The target is a SET domain-containing protein.

Target sequence: MVSTLEEIGEVMHGLVQCAKVFVATSSDKGVGVFAACDMNEGEIVERGIVRRLPATFDGNASPYVFTWSEDRTVWAIGSGCSTFYNCSETPNAKMRRDFENDTFEITALRPISKGEELTHVYKSLQWRGCFADLR

Starting minibinder sequence: MDLEVFEALLERFKKAGESEIFVIFNQLSQLVIQSGDEEAKKRVKEVFRKKSTSEFAKEAIELFEEQFEQAKAQQ

This is the structural model for those sequences.
Amino acid sequence: MVSTLEEIGEVMHGLVQCAKVFVATSSDKGVGVFAACDMNEGEIVERGIVRRLPATFDGNASPYVFTWSEDRTVWAIGSGCSTFYNCSETPNAKMRRDFENDTFEITALRPISKGEELTHVYKSLQWRGCFADLR
Amino acid sequence: MDLEVFEALLERFKKAGESEIFVIFNQLSQLVIQSGDEEAKKRVKEVFRKKSTSEFAKEAIELFEEQFEQAKAQQ
């Protein structure tokens, strides 16, 4: 049994953490994710959970889902700002996915300043909404 | 929670077309989850359900609820 608020906070801390970032409009790319505070290299930018969408769902029509399997046959939505990050050839963050536990973690590749946009590698090109592609 | 901001975002959400609905939902979600306001959560869910019956909307609403409950448990 959890007996204190601190113990509860520490347990839940490992699942969803999204207070360091927020979704906003960028003049260059439309929607993006931005830092709410300064972050160090290697710091966790965001971590969270996903919900897998039914097998009948076609994610190609939705800008705010991502693939959730190696063969790209499963679509998912994620907590927090997870599906709103734009890609860059010079990213300042990286996403790691845990397909077994349905979690993700985004970490800073270098120091991030408050207000700076967070971007990650092109490997996530299947995140169509991150590219401001209007359907 | 700043109720004027919440009400303005909710009105924009009600009027949102396909290109804006998910961004506004995310903005509302962050505000509501941070506040822990149960009534605000209920109102956002009801508006989204009226705007869409899609599988995506159903899962998005469930994820929003889960995030809200996790945030509450951390307080």

All structures and effects on binding described here are computed by a structure prediction model, and none is measured.

Design 1 makes three substitutions in the starting binder: V23I, N26S and E55T. On helix 2, binder V23 rests against target V31, Y64 and F84, while N26 touches target V23 and F84 and hydrogen-bonds to the backbone of target G80. E55, on helix 4, meets target P54. Predicted affinity is about level, and the start remains the running best. I23 keeps only target V31, S26 only F84, and T55 still meets P54, so the lost contacts seem dispensable in this combination.

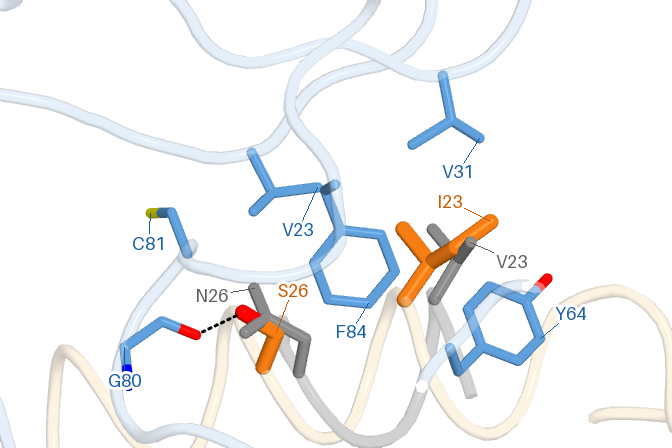
V23I and N26S near target V23, V31, Y64, G80 and F84, with old side chains gray, new ones orange and target residues blue. Dashes in these pictures mark polar contacts in a single prediction; only those that persist from model to model count as bonds in the text.

Design 2 carries E59F alone. Binder E59, on helix 4, forms a salt bridge with target R51 and leans on L53. By the score the design is on a par with the running best, and it is not kept. F59 lies against target L53 and P54, binder E62 takes over the salt bridge, and binder L63 loses touch with R51. The gains and losses may simply cancel.

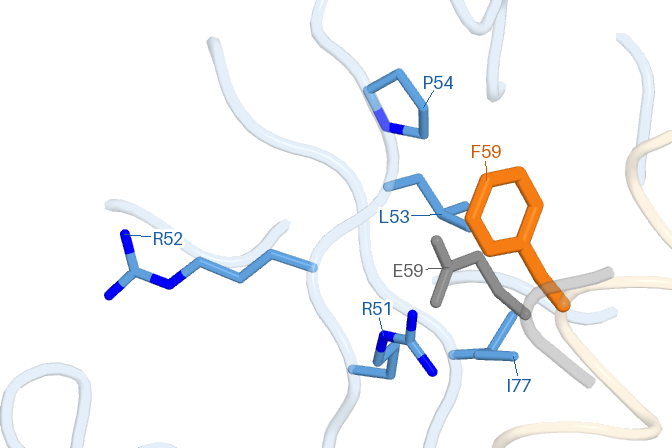
E59F beside target R51, L53 and P54.

Design 3 combines F56Y, E66V and Q70S on helix 4. Binder F56 sits among target F57, V65 and I77, E66 touches target I49, and Q70 only grazes target L15, V16 and I49. Predicted affinity falls, and the substitutions are dropped. The model cannot place this binder reliably, so there are no new contacts to read. A tyrosine hydroxyl may be costly to bury among nonpolar residues, but its effect is not separated from the other two changes.

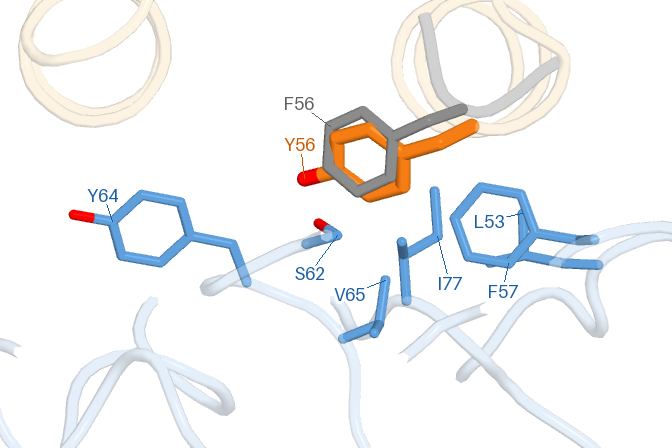
F56Y overlaid on the earlier design's pose, near target F57, V65 and I77.

Design 4 brings together E18Q, F56Y and L63E. Binder E18, on helix 2, has no lasting target contact. F56 occupies the target's F57, V65 and I77 patch, and L63 lies across target I49, R51, I77, G78 and S79. By the model, this design is less likely to bind, and the start stays the running best. No dependable pose emerges. Polar groups at two largely hydrophobic sites are a plausible cause, though the share of each is unknown.

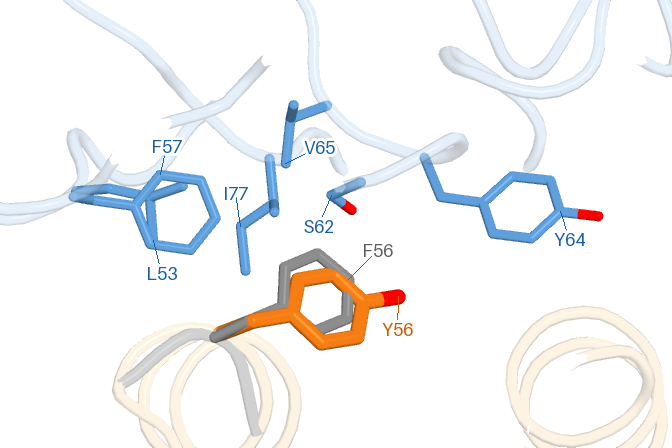
F56Y set on the earlier design's pose, among target L53, F57, V65 and I77.

In design 5 the only substitution is Q74M, near the end of helix 4, where the glutamine touches target M12. Predicted affinity hardly moves, so Q74 stays. The methionine meets target H13 instead, and binder E62 gains a salt bridge with target R51. Trading one peripheral contact for another appears to matter little.

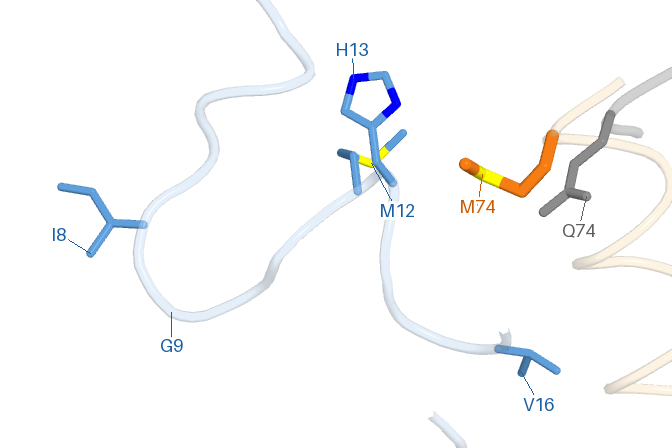
Q74M near target M12, H13 and V16.

Design 6 has R12E, L63V and Q67E. Binder R12, on helix 1, makes no regular contact with the target. L63 covers the target strands around I49 and I77, and Q67 touches target S79 and hydrogen-bonds to the G80 backbone. The design is inferior by the score and is set aside. Its placement is uncertain. Valine is shorter than leucine and less suited to a helix, so it may fill the site poorly, but this design does not isolate it.

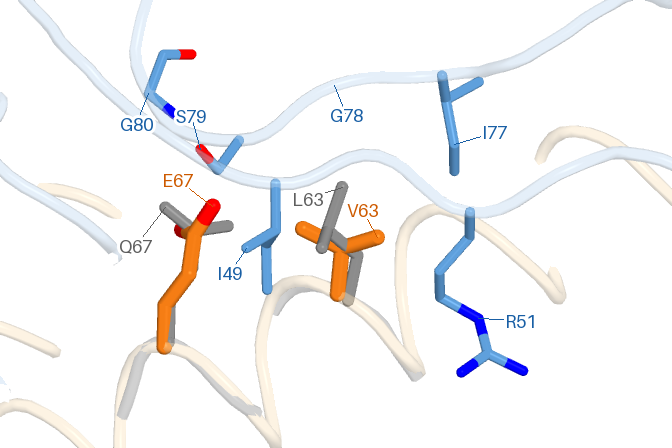
L63V and Q67E overlaid on the earlier design's pose, by target I49, I77, S79 and G80.

Design 7 introduces V32A, F56L and E59F. Binder V32, on helix 2, has no consistent target partner. F56 contacts target F57, V65 and I77, and E59 pairs with target R51 and touches L53. Predicted affinity rises, and this becomes the running best with all three substitutions. L56 keeps the partners of the old ring and adds target L53, F59 covers target L53 and P54, and A32 still has no partner. Binder E62 loosens from target R51. Since E59F alone makes little difference, the gain may come from leucine's fit or from L56 and F59 working together, although V32A could also contribute.

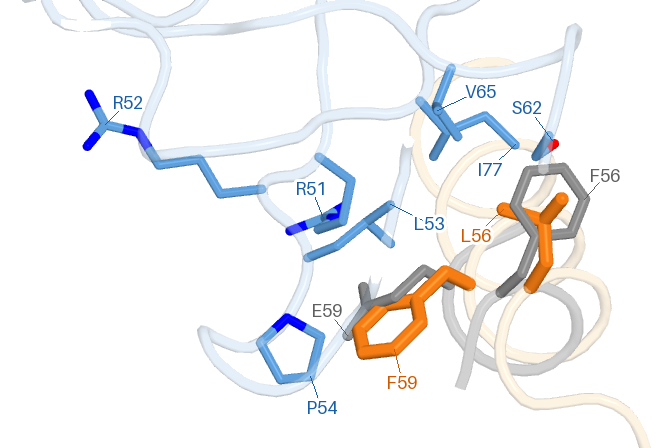
F56L and E59F with target R51, L53, P54, V65 and I77.

Design 8 applies E62S to the new running best, in which binder E62 only brushes target R51. By the model, binding is about as likely as before, and E62 is retained. The serine also just skims R51, while binder S19 gains a backbone hydrogen bond with target Y64. Position 62 seems to contribute little here.

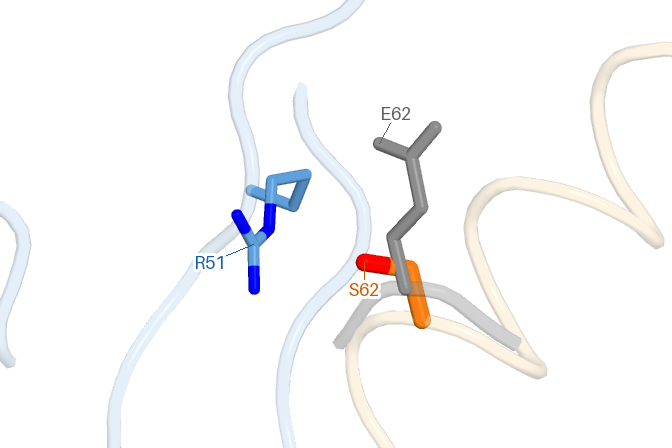
E62S next to target R51.

Design 9 tests Q67E by itself. In the running best, this helix 4 glutamine rests on target S79. Predicted affinity rises sharply, and E67 is carried forward. The glutamate keeps S79, adds target V16 and hydrogen-bonds to the backbone of target G80. Further along the helix, binder Q70 now meets target V16, and Q74 touches target G14 and hydrogen-bonds to the L15 backbone. A carboxylate is a strong acceptor for a backbone NH, and this anchor may settle the helix end against the target's G14 to V16 loop. The same substitution appears in design 6, which suggests that the loss there stems from its companions or from the earlier background.

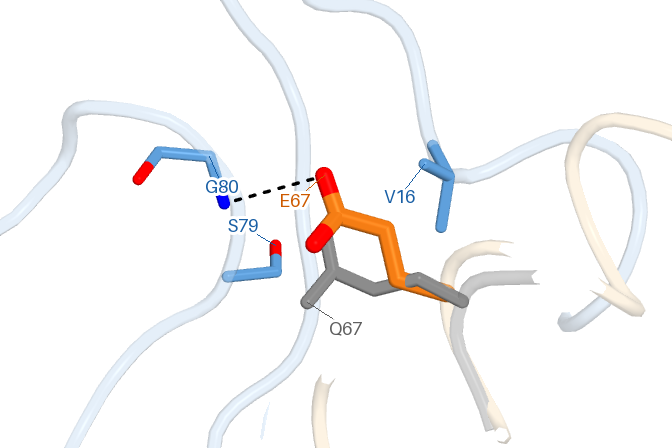
Q67E with target V16, S79 and G80.

Design 10 changes helix 2 with S19Y, V23L and Q34F. Binder S19 is in slight contact with target Y64, binder V23 sits on target V31 and F84, and Q34 grazes target C18 and A19. The result is far inferior by the score, leaving design 9 as the running best. Y19 makes a backbone hydrogen bond with target Y64, L23 adds target V23, and F34 lies on C18 and A19. However, binder N26 loses target V23, Q70 loses target V16, and Q74 loses its bond to target L15. The added bulk may shift the binder enough to disturb helix 4.

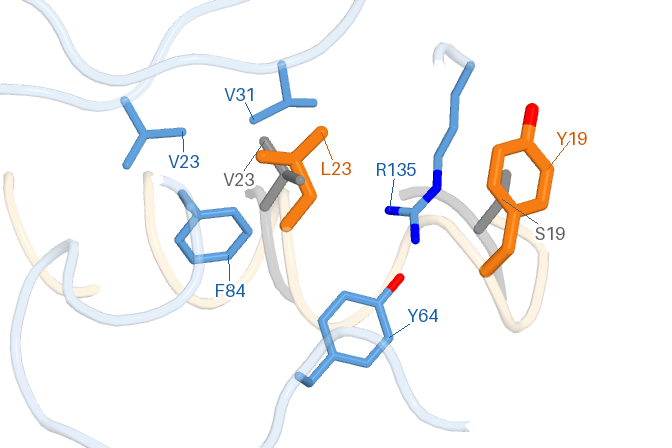
Binder V23L and S19Y near target V23, V31, Y64 and F84.

Design 11 contains E66P, E67V and Q74M. Binder E66 touches target I49 and forms a salt bridge with R51. E67 contacts target V16, S79 and the G80 backbone, and Q74 touches target G14 and hydrogen-bonds to the backbones of L15 and V16. Predicted affinity falls steeply, and none of the three is kept. The model finds no convincing arrangement for the complex. The new side chains cannot make those polar bonds, and proline probably distorts helix 4 as well.

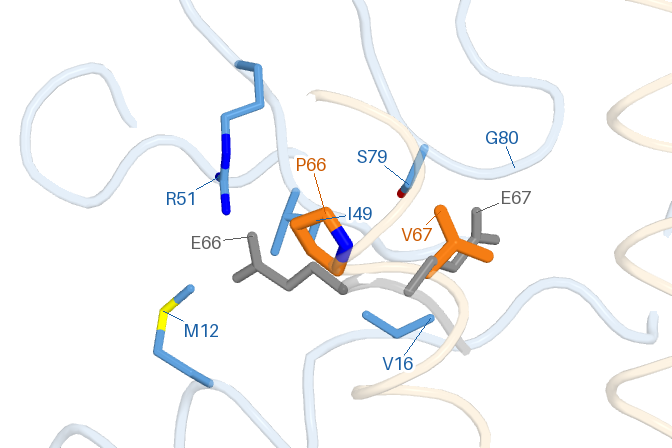
E67V and E66P placed on the earlier design's pose, near target V16, I49, R51 and G80.

Design 12 makes the single substitution L56A, where the leucine nestles against target L53, F57 and V65. By the model the binder is much less likely to bind, so L56 stays. Alanine scarcely reaches target L53 and I77. Binder F59 also loses target P54, and the distant Q74 loses target G14 and its bond to L15. A methyl group is probably too small for this hydrophobic patch, and the seating of the whole helix seems to suffer.

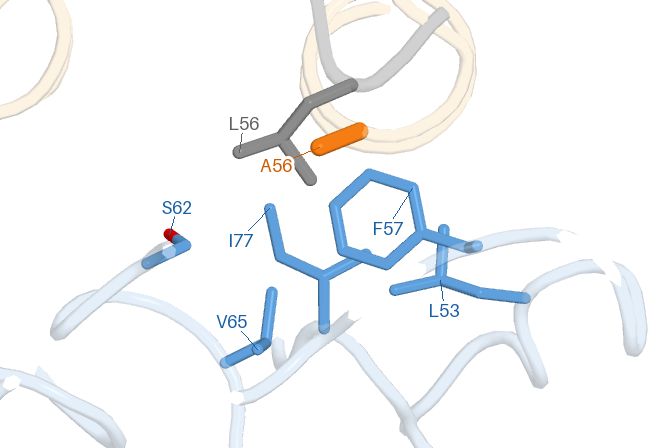
L56A among target L53, F57, V65 and I77.

Design 13 uses E66L, E67Q and Q74S. Binder E66 engages target I49 and R51, E67 meets target V16, S79 and G80, and Q74 holds the target's G14 to V16 loop. Predicted affinity falls, and the running best is unchanged. L66 makes only glancing contact with I49 and R51, S74 has no stable partner, and Q67 keeps the glutamate's contacts. Binder S19 and Q30 gain hydrogen bonds to the target, while L56 loses target F57. The missing salt bridge, the released loop and the loss of charge at 67 could each contribute.

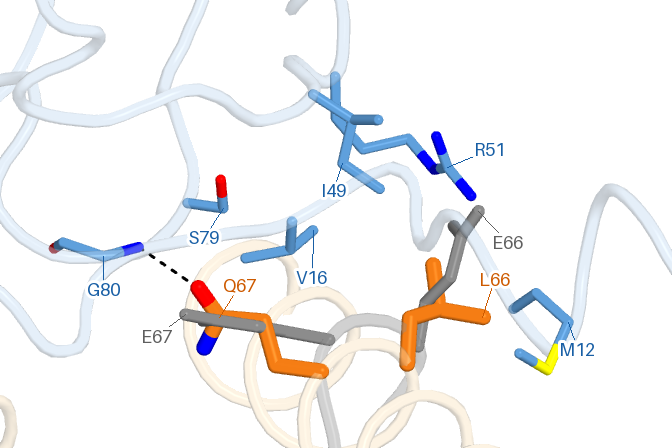
E67Q and E66L with target V16, I49, R51, S79 and G80.

Design 14 consists of S35A, L63M and Q70I. Binder S35, on helix 2, has no persistent target contact. L63 spans target I49, R51, I77, G78 and S79, and Q70 touches target V16. This design is superior by the score, and all three substitutions pass into the running best. M63 keeps the leucine's partners and also reaches target V50, I70 lies against target L15, V16 and I49, and A35 remains without a partner. Fuller hydrophobic packing by the flexible methionine and the isoleucine is a likely explanation, though neither is tested alone.

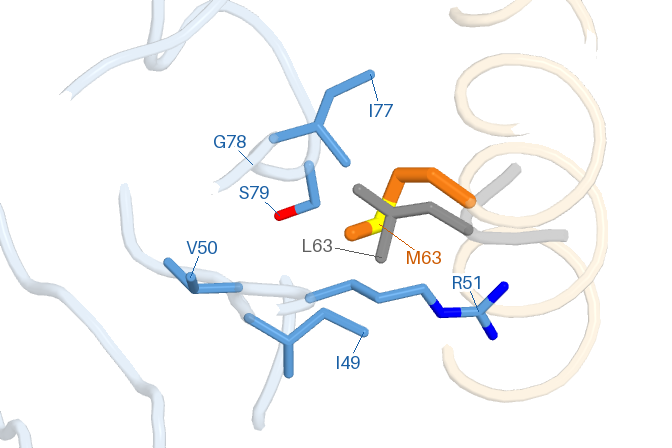
L63M against target I49, V50, R51, I77, G78 and S79.

Design 15 has one substitution, E66R, at the binder glutamate that touches target I49 and pairs with R51. There is a large fall in predicted affinity, and E66 is retained. The model gives no trustworthy pose. Reversing the charge presumably replaces the salt bridge with repulsion between two arginines.

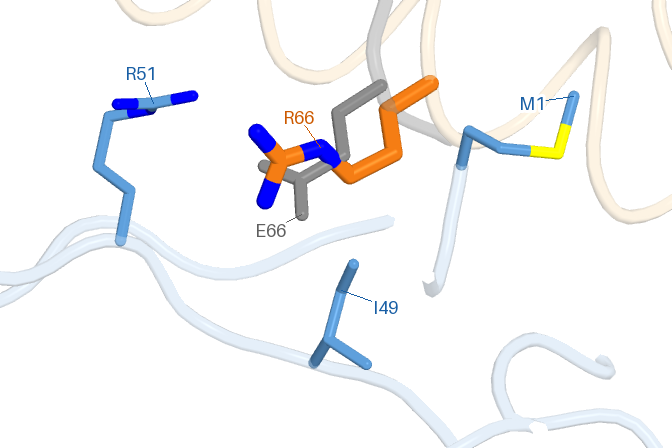
E66R near target I49 and R51.

Design 16 makes N26Y on helix 2. The asparagine fits against target V23 and F84 and hydrogen-bonds to the G80 backbone. Binding is far less likely by the model, and the substitution is discarded. The binder's position cannot be determined with confidence. Because the smaller serine is tolerated in design 1 without that hydrogen bond, crowding by the tyrosine ring is a likelier cause than loss of the bond.

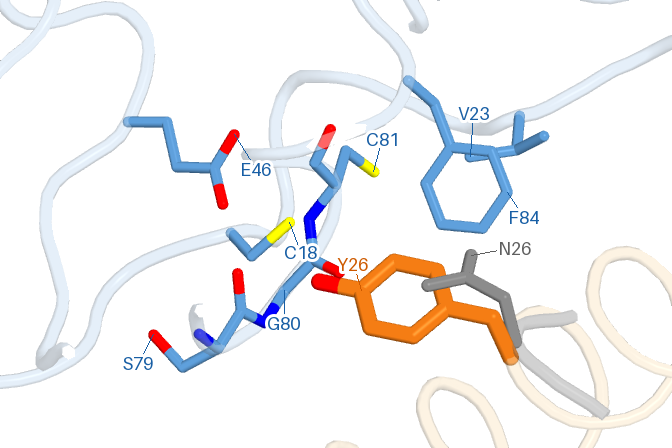
N26Y overlaid on the earlier design's pose, beside target V23, G80 and F84.

Design 17 groups M63L, E66R and E67Q. Binder M63 covers target I49 to R51 and I77 to S79, E66 touches target I49 and pairs with R51, and E67 contacts target V16, S79 and G80. By the score it is greatly inferior, and design 14 remains the running best. L63 and R66 both lose target R51, while Q67 preserves the contacts at its position. Elsewhere, binder Q30 gains hydrogen bonds to the backbones of target C18 and V21, L56 gains target I77, and E55 loses target F57. E66R is very damaging alone and could account for the result, with the neutral Q67 perhaps adding to it.

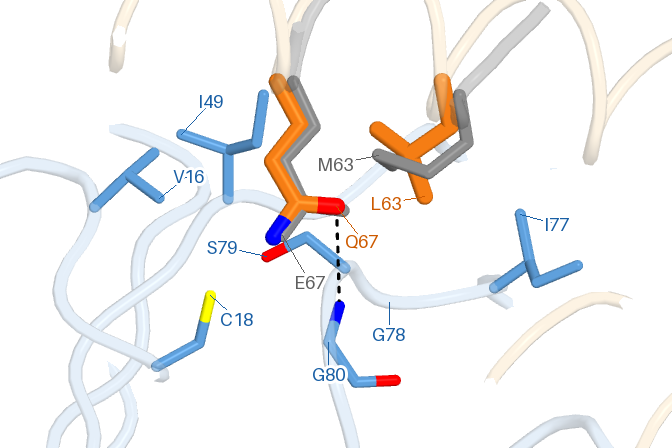
M63L and E67Q with target V16, I49, I77, S79 and G80.

Design 18 carries V23E, E66F and K72M. Binder V23 touches target V31, E66 contacts target I49 and R51, and K72, on helix 4, has no sustained target contact. Predicted affinity falls a long way, and the substitutions are not adopted. No reliable pose is available to explain why. A charge beside nonpolar target V31 and removal of the salt bridge to R51 are both plausible causes.

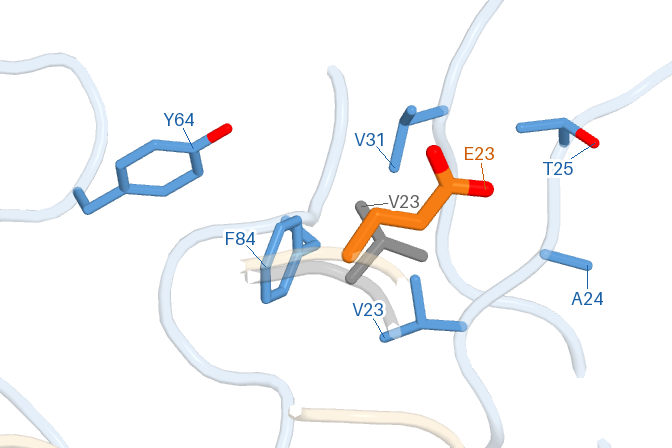
Binder V23E near target V23, V31, Y64 and F84.

The best design overall is design 14, whose predicted affinity is far above that of the start and whose interface is modelled with confidence. It carries V32A, S35A, F56L, E59F, L63M, Q67E and Q70I.

Final sequence: MDLEVFEALLERFKKAGESEIFVIFNQLSQLAIQAGDEEAKKRVKEVFRKKSTSELAKFAIEMFEEEFEIAKAQQ

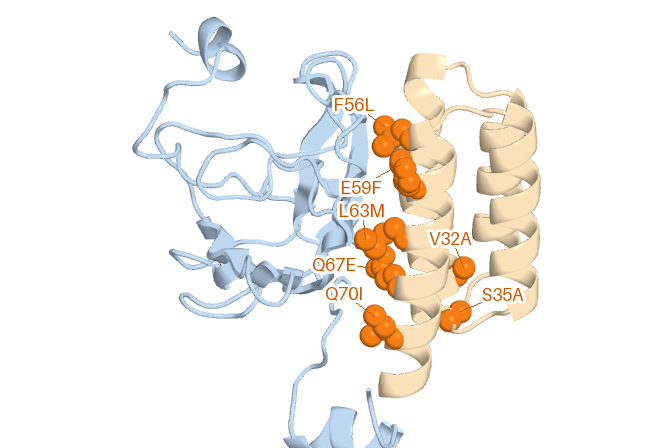
The whole final complex, with the target pale blue, the binder pale orange and the side chains that differ from the start as orange spheres.

The predictions favor a binder whose helix 4 lays a row of hydrophobic side chains along the target. Leucine at 56 serves the patch around target F57 and V65, with phenylalanine at 59 beside it on target L53 and P54. Methionine at 63 spans the target strands around I49 and I77, and isoleucine at 70 meets target L15, V16 and I49. These residues enter the running best in groups, so their individual shares are uncertain.

Among polar residues, the clearest preferences are glutamate at 67, bonded to the backbone of target G80, and glutamate at 66, paired with target R51. Binder Q74 adds hydrogen bonds to the backbones of target L15 and V16. On helix 2, F22 rests on target Y64, and the predictions favor a modest nonpolar residue at 23 against target V31 and a compact polar one at 26 near target G80 and F84. Binder positions 55 and 62 appear more tolerant.

The substitutions most clearly to avoid, by the model, are alanine at 56, arginine at 66 and tyrosine at 26. Combined substitutions also argue, less directly, against tyrosine at 56, a short or charged residue at 63, a charge at 23, proline within helix 4 and extra bulk along the contact face of helix 2.